# Interface mutations in a minibinder designed against an Alteromonas flavin reductase

The target was a flavin reductase from Alteromonas sp. RKMC-009.

Target sequence: MTMSIKQNLRRALGQFPTGVTVMTARKGNELVGVTASSFNTVSLEPPLILWSIDKAAFSADIFINSDYFTVNVLNESQTDISNKFASKGADKFSDVDFENGLGNVPLLNHCIANFQCEVWNVHDGGDHYIIIGEVKKYDYSENLKPLVFSQGQYSSLVPMATLQN

The starting design was a minibinder of 88 residues: SDEDEEEMAREVREMREALVELAAEIYGGEPDPDPFKNFMRRLQKRHALKRMERRLEELLAELPGAPSAPDARAALARTRELLEALPQ

Modelled complex:
């Protein structure tokens, strides 16, 4: 079994576990959302985060030209939401529980955390755009466990102090 | 308060300096031969100007009578002018 150079790099990158987010934005009446594992922190002062989006993604043009977007950090029970926003289908929001937040951007309910952002800047990242956001509002739950993506699979976390055997 | 007014004055001065640099790039800059580099630079300038617009609006709403308010209003007008001059 022979893997291409790109397939081997992707497999190596997948050894780094991440949370799972859905990034949401709006252009007029058009709502967009995309599942992403590239979310990371940048700065506390000002409060900045980043993520990246494939330049070929259908929603990329909306995200890079928007004034606002929201980071919706998924909990372990939201694999169906993750899969929905990873797909290319239309009408992703019809069966999704959300409110309108800052900039009338979809704010997904039941997430472990949400960060409502103004776009700070956008940078060229090769085949991706790198999007920096300034966090204007946020909320989180200490009672939920995050959805994890690792080695091509969804997982959840167990604290080290509770592990048996 | 006097501390809020001093901080506003510092922010407005810094934004006015940034606006001078942005104006020089928008009106006097030569296009790169690579159209994608020109696109990215314009997009970045747009986001920088939109951030300044929002911040100036916030400062003027919070401290409309401050000594630096006239400078902030001038900076806001200039920011909007540059946004209109920037294609896309």

The site on the target comprised the strand from Glu118 to Asp124, the strand residues Tyr68 and Tyr129, helical Ile64 and Asn65, and the loop residues Lys55, Ser66 and Asp67. The binder faced it with its second helix. All structures and binding effects described here came from modelling, not experiment. Each mutant was compared with the baseline, the best design up to that point.

## H47Q

Binder His47 hydrogen-bonded to the backbone of target Ile64 and rested against Val119. With H47Q, predicted affinity decreased sharply. The mutant could not be placed reliably on the target. Glutamine can also donate a hydrogen bond, so the shape and rigidity of the ring may have mattered.

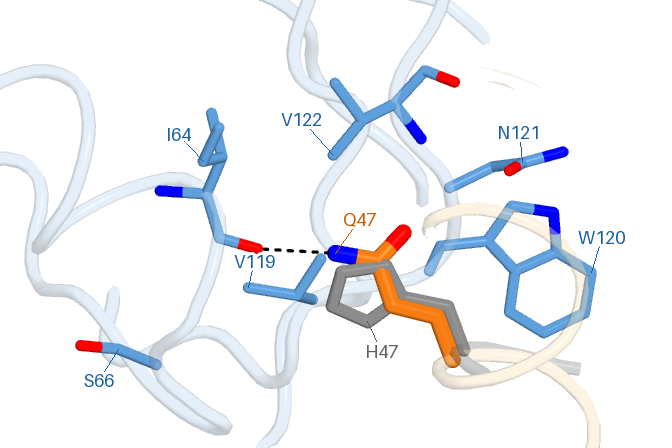
H47Q near target Ile64 and Val119, with the old side chain gray, the new one orange and target residues blue. In every panel, a dashed line is a polar contact in that particular model; the text goes by what most predictions agree on, which may be fewer bonds.

## R51H

R51H replaced a binder arginine that lay against target Trp120 and hydrogen-bonded to its backbone. The mutant ranked lower. His51 still touched Trp120 but lost the hydrogen bond, probably because it was too short to reach the backbone.

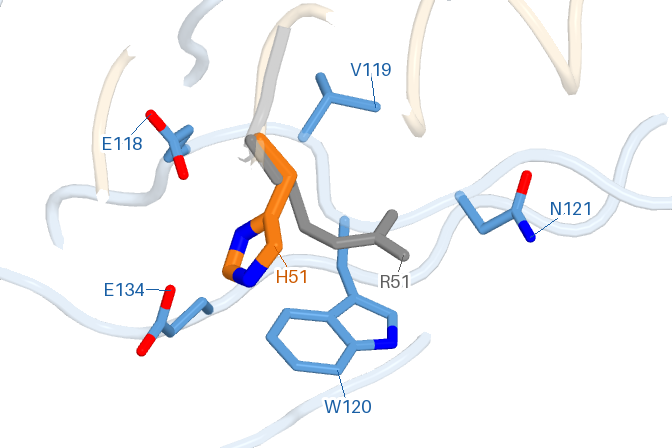
R51H beside target Trp120 and its strand neighbors.

## L43F and R46P

This mutant changed binder Leu43, which contacted target Ile64 and Val122, and Arg46, which hydrogen-bonded to the Asn65 backbone. The pair was predicted to be severely damaging, and no dependable complex emerged. Proline tends to disrupt helices and phenylalanine adds bulk, but this mutant could not separate their effects.

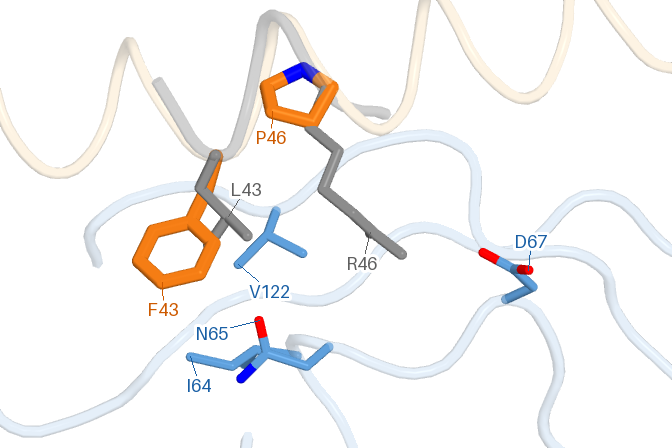
L43F and R46P with target Ile64, Asn65 and Val122.

## H47Y

H47Y put tyrosine in place of the binder histidine that engaged target Ile64 and Val119. It ranked far lower, with an uncertain binding mode. Since glutamine had also fared poorly, the position seemed to need histidine's combination of a compact ring and a well-placed hydrogen-bonding group.

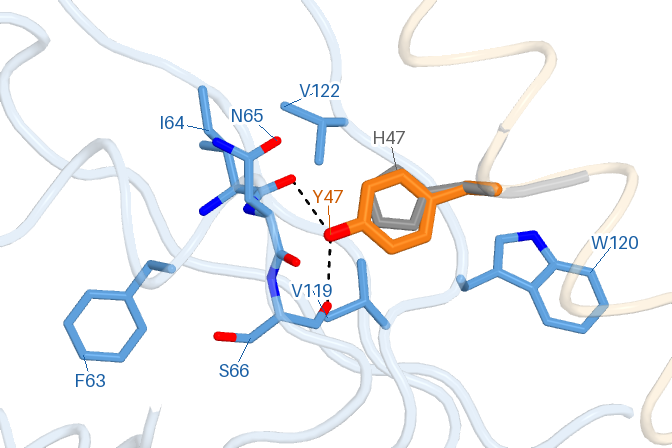
H47Y among target residues including Ile64, Val119 and Val122.

## F39L

Binder Phe39 sat against target Ile64 and Tyr129. Predicted affinity was much lower for F39L, and the model did not settle on a trustworthy placement. Leucine is hydrophobic too, but may have covered this patch less fully than a flat aromatic ring.

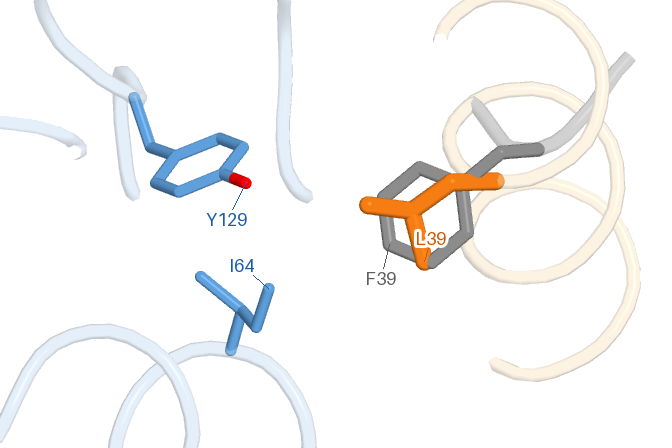
F39L next to target Ile64 and Tyr129.

## R51F

R51F introduced an aromatic ring where binder Arg51 met the side chain and backbone of target Trp120. Predicted affinity decreased steeply, and the binder's position became unclear. Phenylalanine cannot donate a side-chain hydrogen bond, so both replacements at this position pointed to the value of arginine's backbone contact.

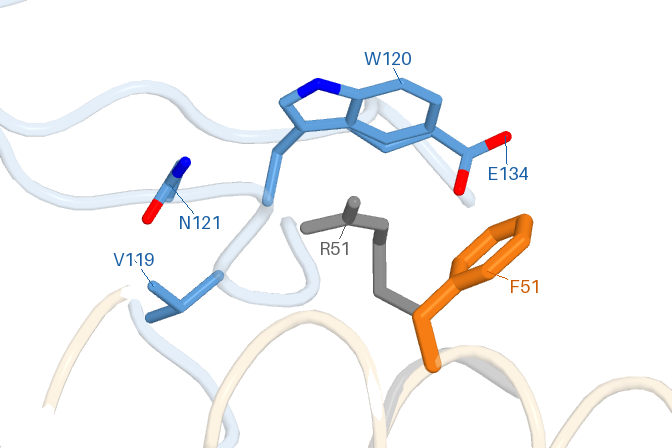
R51F laid onto the earlier design's pose, near target Trp120.

## F36L and R54F

Binder Phe36 contacted target Asp124 and Tyr129, while Arg54 leaned on Glu118 and formed a salt bridge with it. Combining F36L with R54F was predicted to be highly damaging. No reliable arrangement was found. Reduced packing at one end of the interface, a lost polar partner at the other, or both could have been responsible.

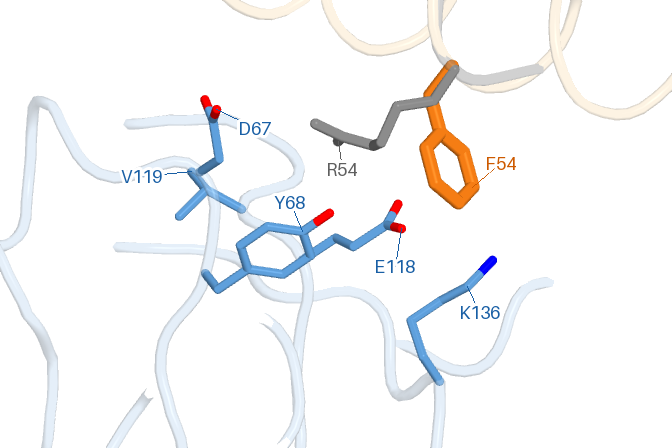
R54F laid onto the earlier design's pose, near target Asp67, Tyr68 and Glu118.

## E58Y

E58Y removed a negative charge on the binder that lay near the like charge of target Glu118. The mutation was predicted to be tolerated, with essentially no change in rank, and was not retained. Tyr58 made no lasting contact with the target, and the original repulsion had presumably cost little.

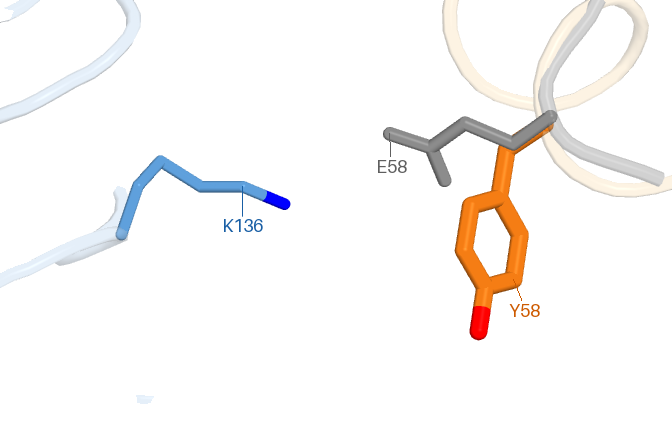
E58Y with target Lys136.

## R54K

R54K kept the positive charge of the binder residue paired with target Glu118. The mutant ranked far below the baseline and lacked a well-defined binding mode. Charge alone was apparently insufficient, perhaps because lysine has no flat group able to both pack and hydrogen-bond.

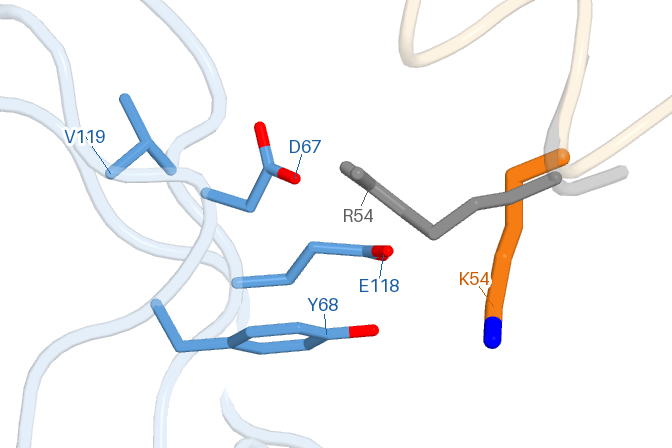
R54K near target Asp67, Tyr68 and Glu118.

## L43F

Here L43F alone altered the binder leucine lying against target Ile64 and Val122. Predicted affinity was far lower, and the complex could not be modelled with confidence. The larger ring probably did not fit. This mutation was sufficient for a loss like that of the earlier double mutant, leaving the effect of R46P unknown.

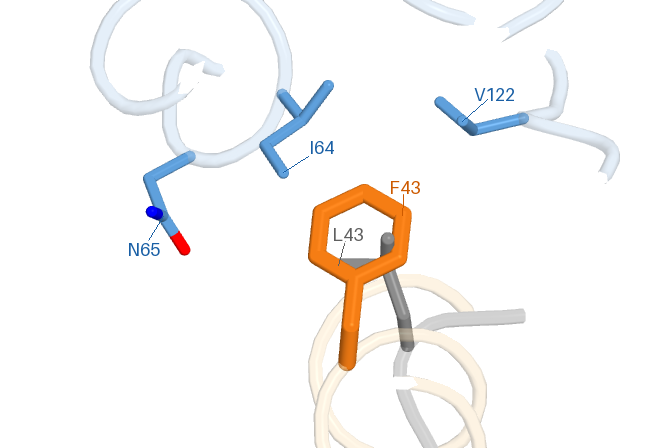
L43F with target Ile64, Asn65 and Val122.

## K50R

Binder Lys50 only grazed target Asp67. With K50R, predicted affinity increased, and the mutant became the baseline. Arg50 formed a salt bridge with Asp67, and binder Arg54 gained one to the same residue. Arginine's longer reach and broad charged group likely suited this loop carboxylate.

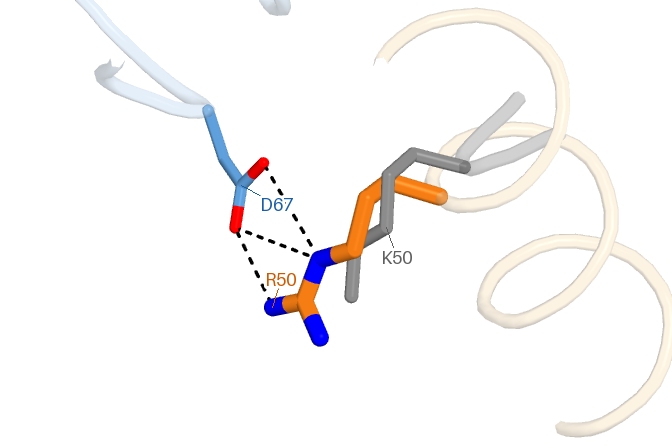
K50R beside target Asp67.

## Q44H

Q44H, made on the K50R baseline, replaced a binder glutamine that hydrogen-bonded to the backbone of target Val122. Predicted affinity was lower. His44 instead touched and hydrogen-bonded to Asn121, which seemed a poor exchange for the backbone bond.

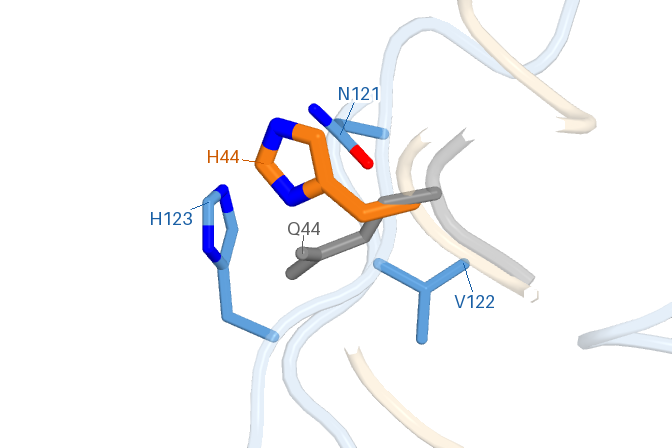
Q44H along target Asn121, Val122 and His123.

## Q44N

Q44N shortened the same binder side chain, the partner of the target Val122 backbone, by one methylene. It was predicted to be advantageous and joined K50R in the baseline. Asn44 kept the backbone bond and also nestled against Asn121 and Val122. The shorter amide probably allowed a closer fit to the strand.

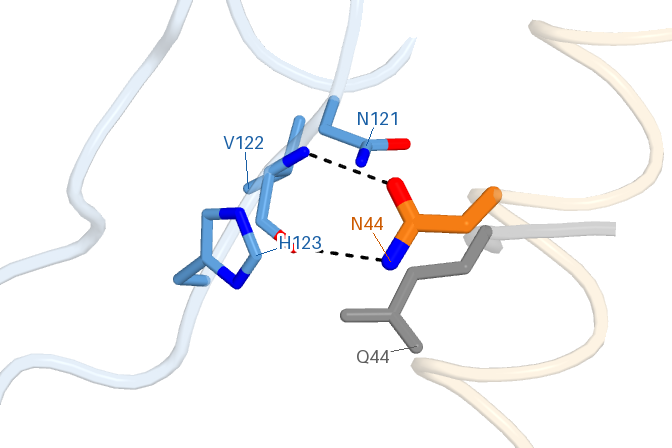
Q44N along target Asn121, Val122 and His123.

## R50V

Binder Arg50 formed a salt bridge with target Asp67 in the baseline. R50V ranked lower and was discarded. Val50 touched Asp67 without pairing with its charge. Elsewhere, binder Arg46 gained a salt bridge to Asp67, Arg51 contacted Glu118, and Arg54 hydrogen-bonded to Tyr68, but these gains apparently did not offset the loss.

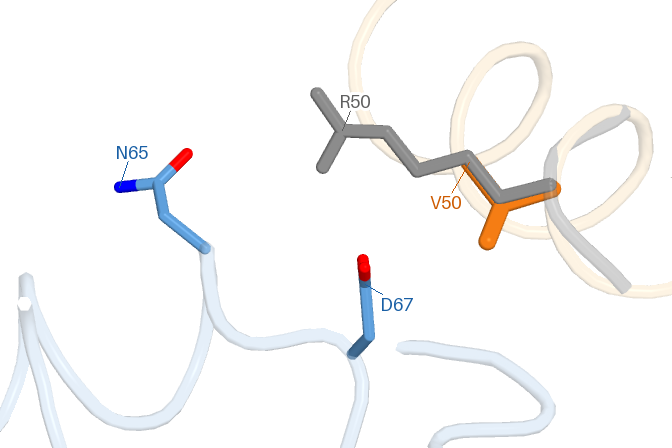
R50V near target Asn65 and Asp67.

## R54H and P87A

Binder Arg54 now lay against target Asp67, Tyr68 and Glu118, with salt bridges to both acids, whereas Pro87 in the third helix had no persistent target contact. With R54H and P87A together, predicted affinity was higher, and both were kept.

His54 rested on Asp67 and Tyr68 and hydrogen-bonded to Tyr68 and Glu118, while Ala87 made no stable contact. Binder Arg46 regained its bond to the Asn65 backbone and paired with Asp67, and Arg51 contacted Glu118. Like arginine and unlike lysine, histidine offers a flat polar group, which may explain its fit. Neither mutation was tested alone, so the gain could not be assigned to either.

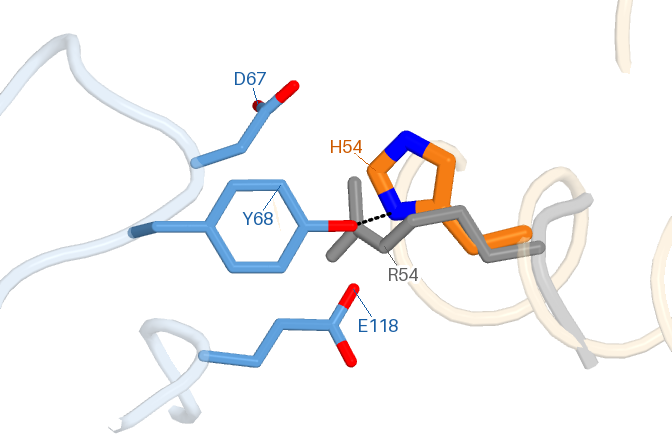
R54H with target Asp67, Tyr68 and Glu118.

## Final design

The best design carried Q44N, K50R, R54H and P87A. It ranked far higher than the starting design, and its interface was predicted with confidence.

Final sequence: SDEDEEEMAREVREMREALVELAAEIYGGEPDPDPFKNFMRRLNKRHALRRMEHRLEELLAELPGAPSAPDARAALARTRELLEALAQ

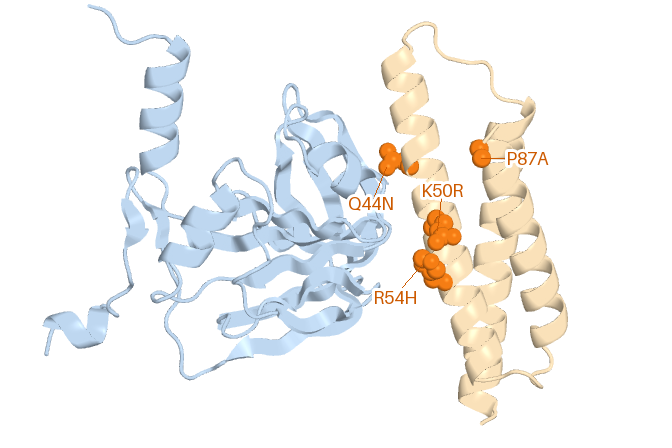
The final complex, with the target pale blue, the binder pale orange and side chains that differ from the start as orange spheres.

## What the predictions favored

The predictions favored hydrophobic binder residues over target Ile64, Val122 and Tyr129, particularly an aromatic ring at position 39 and leucine at 43. Binder Phe36 and Met40 completed this patch but were not tested individually.

Hydrogen bonds to the target backbone appeared equally central: binder Asn44 to Val122, His47 to Ile64 and Arg51 to Trp120, with Arg46 to Asn65 also present. Around acidic Asp67 and Glu118, the models preferred arginine at binder position 50 and a flat, hydrogen-bonding side chain at 54, where a salt bridge was not essential. Tyrosine at 58 made little difference.

The changes to avoid were those that gave up a backbone hydrogen bond, replaced His47, shrank Phe39, enlarged Leu43 or removed the charge at 50. Even conservative swaps such as F39L and R54K were predicted to be very damaging.